The target is a response regulatory domain-containing protein: MSRILIVDDSPTEMFRFKEILAKHGFDVLEANNGADGVTIAQAEQPDLILMDVVMPGVNGFQATRQITRGDKTKHIPVVIVSTKDQDIDRVWGKRQGATDYLTKPIEEMLLIDVIKQNLDTE

The starting nanobody, numbered sequentially along its chain, is: QLQLVESGGGLVQAGGSMRLSCAASGFTDDYTAGWHRQAPGKQRELVAKILGGGTKYDDSVKGRFTISRDNTKNTVYLQMNSLKVEDTAVYYCAAREFFSPRFPRYWGQGTQVTVSS

Predicted structure:
């Protein structure tokens, strides 16, 4: 069973993502800031990370870069989820090493499809 | 148009080595690539993938198989060492462009690897 780390400081968004992922048979790990996200990714070795880049403090772009460049975590795909939908934000996410960028609100089936593609599952 | 063309499969004795190649064309952006395999009567499974600078391997092949990429030739390789009869399968190359969330990954035609005892 694949384990998904969700990094999001919104309790409402966290609850929604957890419900969707549990419904589709995924285990969920939670972090509510970028620094904890990096720490948990290193320690727990999730199969995929959903990273919200709009958070106070350490932003999700910085956390994405730390994960995608870290020797122990660079094999883990990072999918950015964000209310930001400008082209510059997408370019910046790609430069940090994310594999996908999803703009909120996200359709449930699109989220699941993107996760499965990044996990190489059928 | 995106294409993946596999080569290098065949028959090999247990303990032997083989290198698979996957020539990728038509990609206009960064992509992840990997090798999957399907043994008779089994589901297709991920063997190895390369993601930016990182790699991931199925536990059954760790230490024996190495995935690599030559970006100047847009070719992904799977070096298979210490082959076992259990490695017998059709091996498929797969690739997916980054930041294309509505598009599934692309697949090659498959190449047969047969490991004899």
């Amino acid at each position: 069973m694949s384990r998904i780390l969700i990094v999001d400081d919104s309790p409402t968004e966290m609850f929604r993502f957890k419900e969707i992922l549990a419904k589709h048979g995924f285990d969920v790990l939670e972090a509510n800031n970028g620094a904890d996200g990096v720490t948990i990714a290193q320690a727990e070795q999730p199969d995929l990370i959903l990273m919200d880049v709009v958070m106070p403090g350490v932003n999700g772009f910085q956390a994405t870069r730390q994960i995608t460049r870290g020797d122990k975590t660079k094999h883990i795909p990072v999918v950015i989820v964000s209310t930001k939908d400008q082209d510059i934000d997408r370019v910046w996410g790609k430069r940090q090493g994310a594999t996908d960028y999803l703009t909120k609100p996200i359709e449930e089936m699109l989220l699941i499809d993107v996760i499965k593609q990044n996990l190489d599952t059928e | 148009q995106l294409q993946l063309v596999e080569s290098g499969g065949g028959l090999v004795q247990a303990g032997g080595s083989m290198r698979l190649s996957c020539a990728a064309s038509g990609f206009t952006d960064d992509y992840t690539a990997g090798w999957h395999r399907q043994a008779p009567g089994k589901q297709r499974e991920l063997v190895a993938k390369i993601l930016g600078g990182g790699t991931k391997y199925d536990d059954s092949v760790k230490g024996r198989f190495t995935i690599s990429r030559d970006n100047t030739k847009n070719t992904v390789y799977l070096q298979m060492n210490s082959l076992k009869v259990e490695d017998t399968a059709v091996y498929y190359c797969a690739a997916r462009e980054f930041f294309s969330p509505r598009f599934p990954r692309y697949w090659g035609q498959g190449t047969q690897v047969t490991v004899s005892s």

Every structure and binding outcome here is computed, not measured.

## Round 1: positions 49, 55 and 99

As I read the prediction, K49->R/T55->I/F99->M is a gain for binding. In CDR2, arginine keeps lysine's salt bridge with target D120 and its hydrogen bond to the target N118 backbone. Its broader head group also reaches the backbone of target H75, a residue that binder position 55 only grazes before and after.

In CDR3, methionine lies where phenylalanine did, against target G93, K94, A98, D100 and Y101, and keeps the backbone-to-backbone hydrogen bond with target T99. Elsewhere, binder D30 settles against target K94, while binder K56 loses its salt bridge with target D47. The extra hydrogen bond may help, but no replacement can be credited alone. All three carry forward.

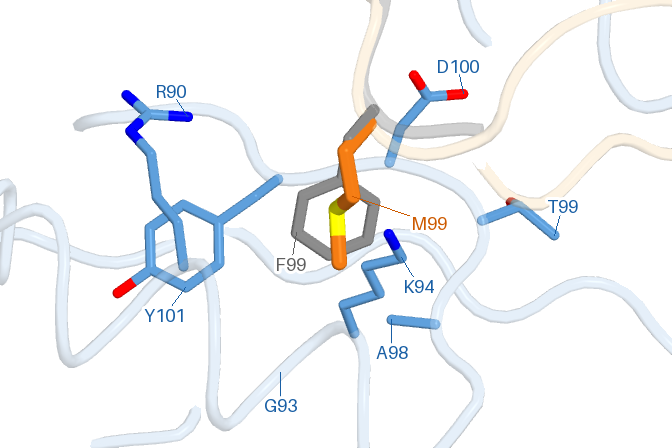
F99->M beside target G93, K94 and Y101, with the old side chain gray, the new orange and target residues blue. Only one of the repeated predictions is pictured each time, with dashes for its possible hydrogen bonds; the discussion ignores those that don't recur across predictions.

## Round 2: positions 30, 54 and 102

Against the best design so far, D30->Y/G54->Y/R102->L loses heavily on predicted binding. In CDR1, Y30 still meets target K94 and adds G97. Binder Y54 hydrogen-bonds to the backbones of target K74 and I76, and binder L102 adds target V114 to the existing contact with L110. These contacts belong to a different binding pose, however, so they do not simply add to the old interface.

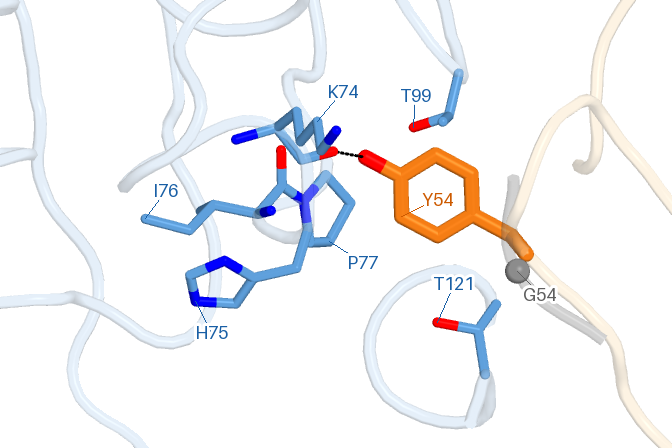
G54->Y near target K74, H75 and I76, with the old binder laid onto the new pose.

## Round 3: positions 51, 54 and 100

If the binder acquires L51->W/G54->R/S100->D, the complex is expected to be far less stable. No reliable placement emerges for the nanobody, so we must reason from the old contacts. Binder L51 rests on target P77 and T99, where tryptophan may be too bulky. The new arginine could also repel target K74, and the new aspartate target D100.

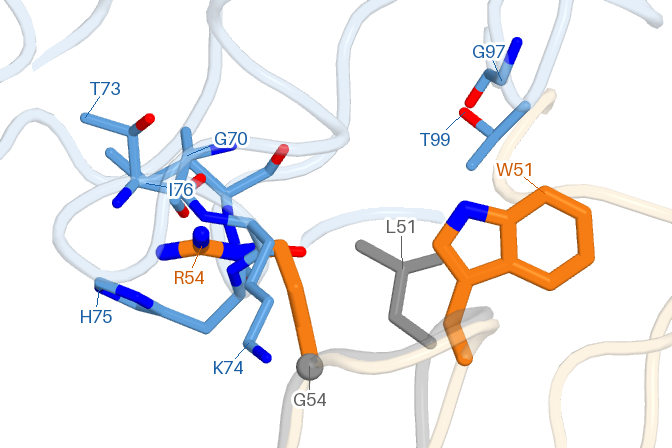
L51->W/G54->R overlaid on the earlier pose, near target K74, H75 and T99.

## Round 4: positions 56, 99 and 100

I read K56->A/M99->S/S100->D as a large predicted loss, with no dependable pose. Binder K56 has no steady partner at this stage, whereas binder M99 covers a broad patch between target K94 and Y101. Serine is probably too small to fill it, though the accompanying aspartate could share the blame.

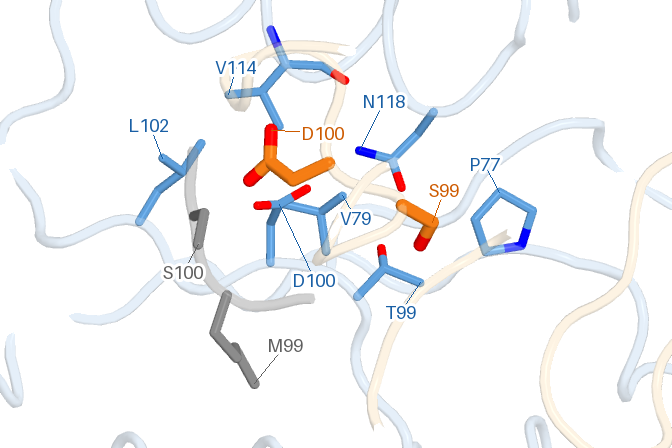
M99->S/S100->D overlaid on the earlier pose, near target T99, D100 and L102.

## Round 5: positions 30, 54 and 55

Compared with the best design so far, D30->I/G54->R/I55->D is predicted to lose badly, and its placement is uncertain. Isoleucine removes a negative charge beside target K94, while arginine puts bulk and positive charge near target K74. Either could hurt, as could an acid at binder position 55, which previously just brushed target H75.

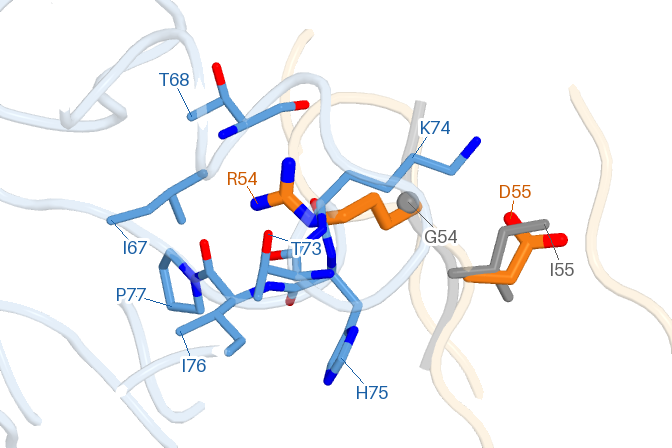
G54->R/I55->D overlaid on the earlier pose, near target K74, H75 and I76.

## Round 6: positions 29, 98 and 99

With D29->W/F98->R/M99->H, the modelled complex becomes much less stable and has no clear arrangement. Three interactions are at stake together: binder D29's salt bridge with target K94, binder F98's contact with target T99, and the methionine's broad packing. Their costs cannot be separated.

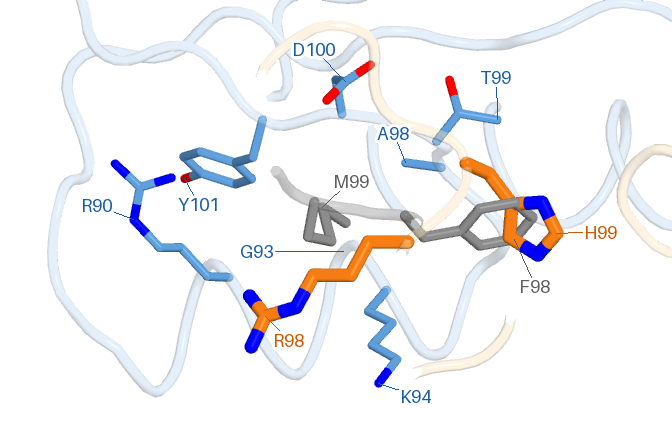
F98->R/M99->H overlaid on the earlier pose, near target K94, T99 and Y101.

## Round 7: positions 49, 53 and 99

The way I see it, R49->K/G53->L/M99->E is a severe loss for predicted binding. Lysine retains the bridge to target D120 but gives up the H75 backbone bond, and leucine finds target G97. Glutamate abandons nearly all of methionine's contacts and merely skims target D100, suggesting that this patch disfavors an acid. Target K94 also switches its salt bridge from binder D29 to D30, and binder R102 leaves target L110.

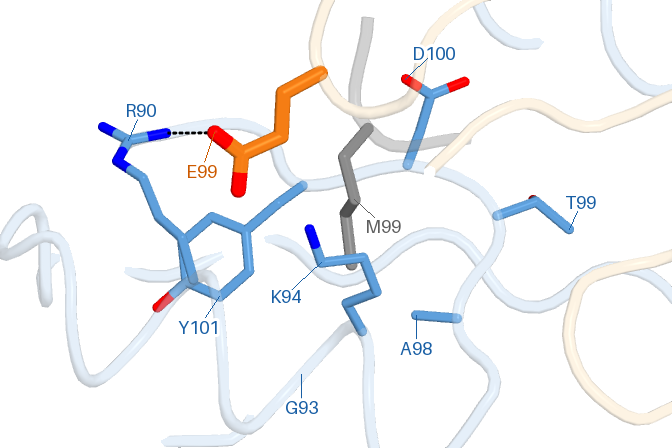
M99->E with target K94, T99, D100 and Y101.

## Round 8: position 104

Against the best design so far, P104->D loses on predicted binding. Either side chain at this CDR3 position hardly reaches target Q117, but the neighbors shift. Binder P101 and R102 release target L102 and L110, while binder F103 takes up target D100 and L110. Proline restricts the backbone, so it may serve by holding the loop's shape.

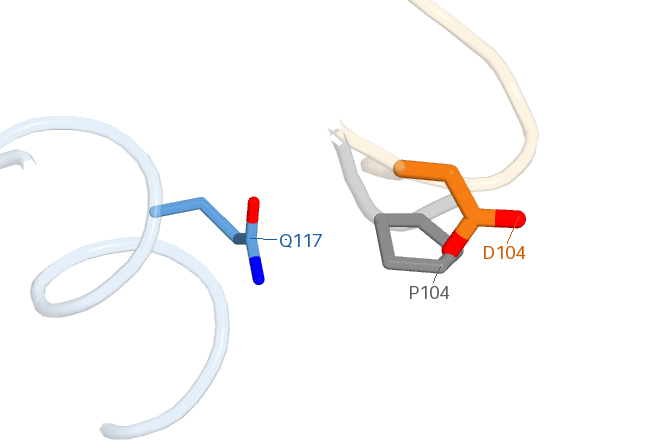
P104->D beside target Q117.

## Round 9: position 53

Assuming the binder acquires G53->E, the complex is predicted to be more stable. Glycine only grazes target K74, and glutamate lightly touches both target R69 and K74. No salt bridge forms, but attraction to these positive residues is a plausible explanation. In CDR3, binder S100 also gains a backbone hydrogen bond to target D100. This replacement joins those from round 1 in the best design so far.

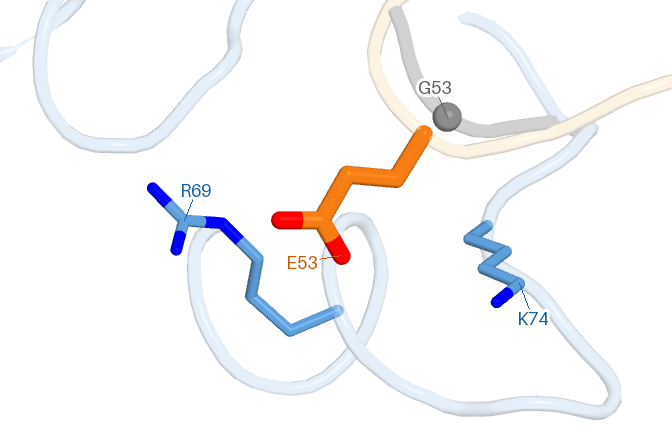
G53->E beside target R69 and K74.

## Round 10: position 30

I take D30->I to be a large loss in computed binding, leaving no trustworthy pose. Here the replacement is isolated. Aspartate lies against target K94, and isoleucine cannot complement that lysine's charge, which may explain why a modest contact matters so much.

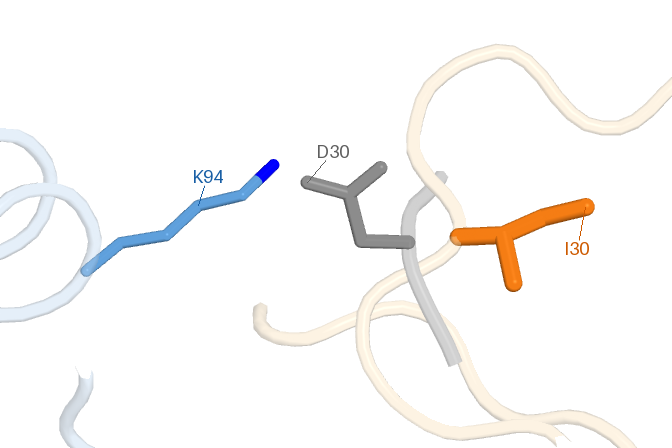
D30->I beside target K94.

## Round 11: position 54

Set against the best design so far, G54->Y falls far behind in predicted binding, with no settled placement. Glycine scarcely touches target K74 and H75, so its value may lie in its small size or in a CDR2 backbone turn that other residues adopt poorly.

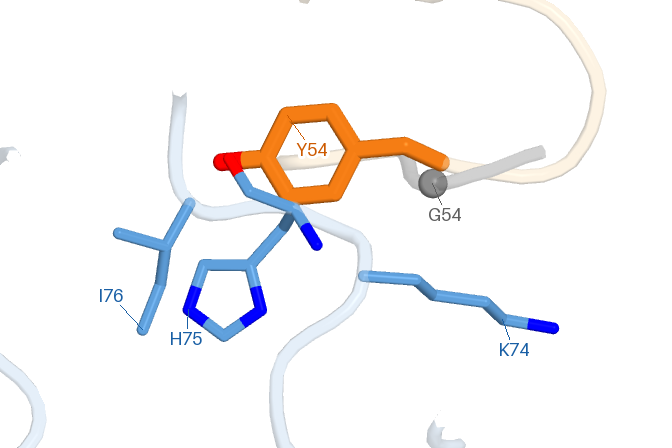
G54->Y overlaid on the earlier pose, near target K74, H75 and I76.

## Round 12: positions 30, 100 and 105

Should the binder take on D30->Q/S100->R/R105->T, the complex is expected to be much less stable. Its geometry is unresolved. Binder R105 lies along target Q117 and hydrogen-bonds to the backbones of Q117 and L119, a reach threonine probably lacks. The variant also removes an acid beside target K94 and enlarges the serine next to target D100.

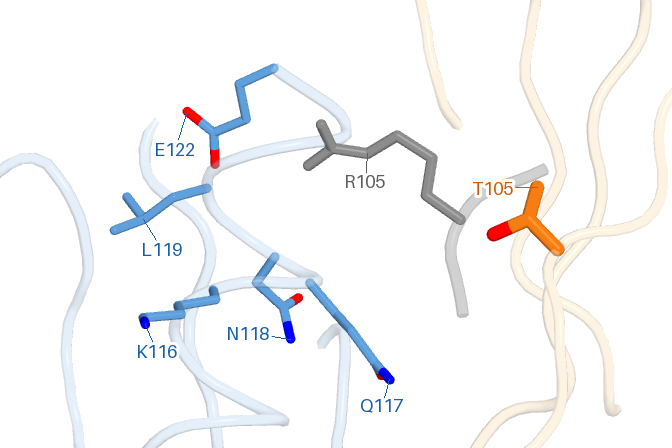
R105->T with target Q117, N118 and L119.

## Round 13: positions 29, 49 and 96

To my eye, D29->W/R49->K/R96->I is a major predicted loss, without a convincing pose. Tryptophan cannot keep the salt bridge to target K94, nor isoleucine the one to target D100. Lysine could still pair with target D120, so the other two are likelier causes.

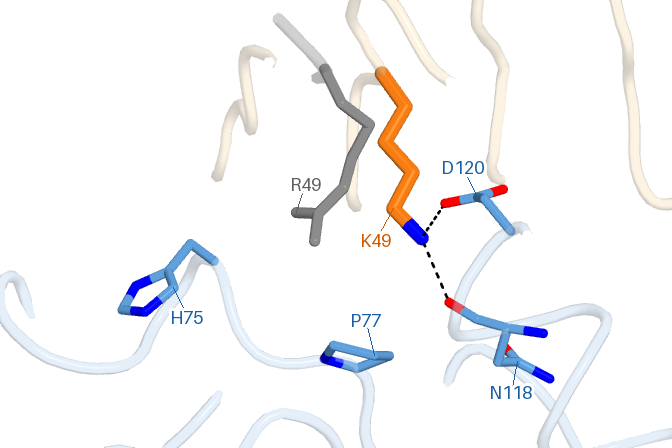
R49->K with target H75, N118 and D120.

## Round 14: positions 54, 56 and 101

Relative to the best design so far, G54->I/K56->R/P101->K is predicted to lose by a wide margin, and cannot be placed reliably. By now binder K56 touches target H75 and pairs with D120, and arginine preserves its charge. Losing the glycine, or the proline resting on target L102, seems more disruptive.

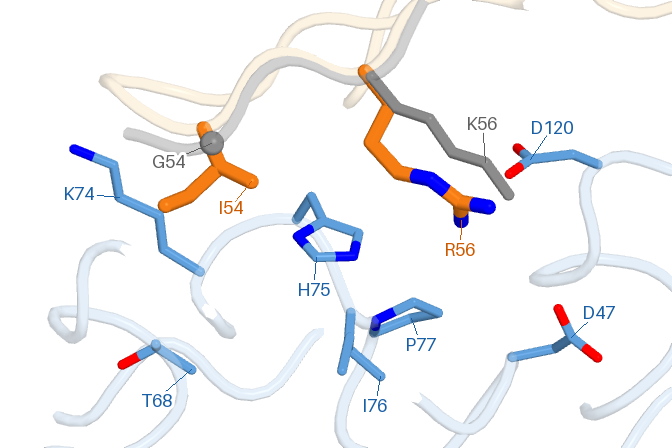
G54->I/K56->R overlaid on the earlier pose, near target K74, H75 and D120.

## Round 15: positions 30, 49 and 51

Given D30->A/R49->H/L51->N, the modelled complex is far less stable, its orientation uncertain. Alanine removes the charge beside target K94, and the shorter, mostly neutral histidine is a poor partner for target D120. Asparagine brings a polar group to leucine's seat on target P77. Any of these could contribute.

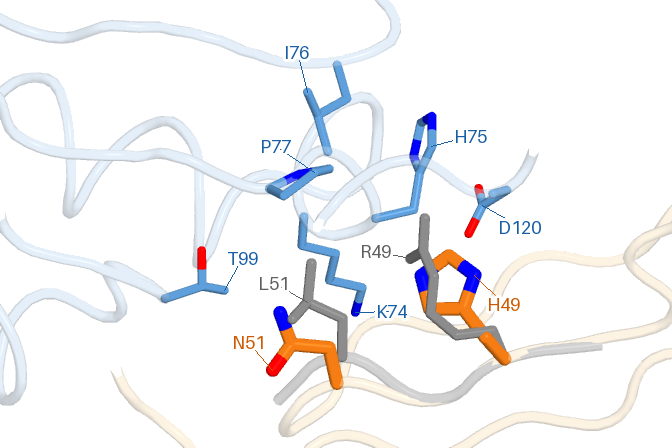
R49->H/L51->N overlaid on the earlier pose, near target P77, T99 and D120.

## Round 16: positions 29, 30 and 53

As I see it, D29->E/D30->N/E53->D is roughly a non-event for predicted binding. Binder E29 loses the salt bridge to target K94, binder N30 still leans on that lysine, and binder D53 stays near target K74. In this combination, neither the bridge nor the charge at position 30 appears essential, so a small polar residue there may suffice. These replacements are not kept.

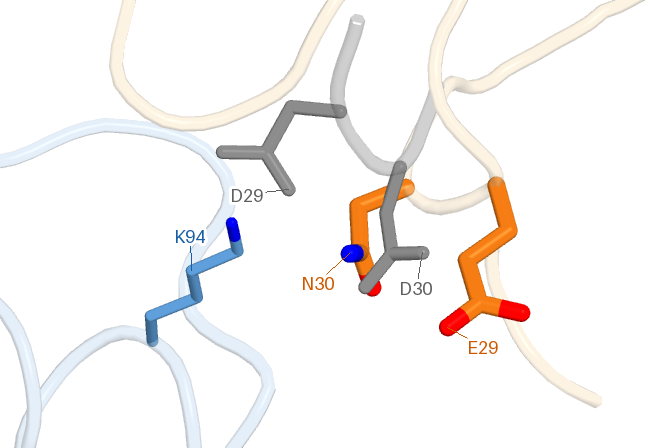
D29->E/D30->N beside target K94.

## Round 17: positions 49, 53 and 105

Against the best design so far, R49->Q/E53->R/R105->K loses sharply on computed binding and yields no firm pose. Glutamine cannot form the salt bridge to target D120, and arginine brings like charge toward target R69 and K74. Lysine may also fail to reproduce the hydrogen bonds to target Q117 and L119.

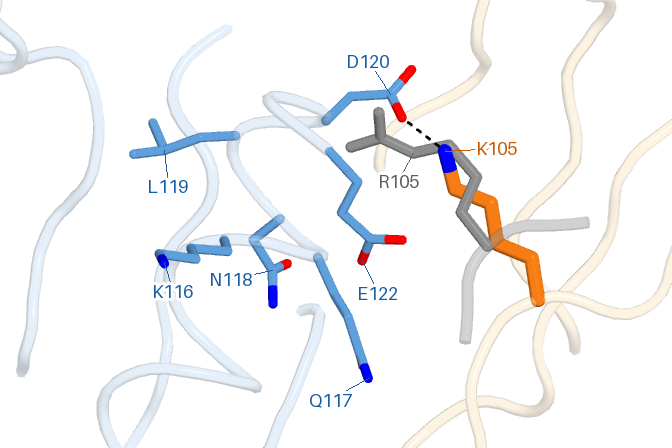
R105->K with target Q117, L119 and E122.

## What the target wants

The best design overall carries K49->R/G53->E/T55->I/F99->M and is predicted to bind far better than the start, with a confidently modelled interface: QLQLVESGGGLVQAGGSMRLSCAASGFTDDYTAGWHRQAPGKQRELVARILGEGIKYDDSVKGRFTISRDNTKNTVYLQMNSLKVEDTAVYYCAAREFMSPRFPRYWGQGTQVTVSS

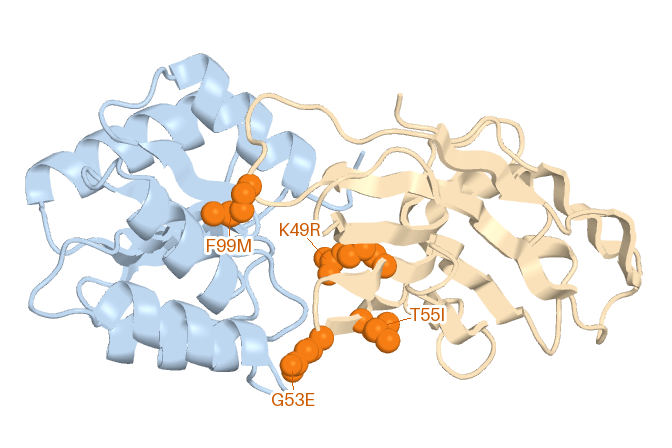
The final complex, with the target pale blue, the binder pale orange and side chains that differ from the start as orange spheres.

The predictions favor a nonpolar center, with binder M99 between target K94 and Y101, L51 and F98 around target T99, and P101 on target L102. Around it they favor complementary charge: binder R49 and K56 at target D120, R96 at target D100, an acid at 53 near target K74, and small acidic or polar CDR1 residues at target K94. Binder R105 adds hydrogen bonds to the target backbone.

Many of these preferences are inferred from combined replacements. The single replacements support glutamate at binder position 53 and argue against isoleucine at 30, tyrosine at 54 and aspartate at 104. More tentatively, the predictions favor keeping position 54 as glycine and avoiding polar or charged side chains at 99.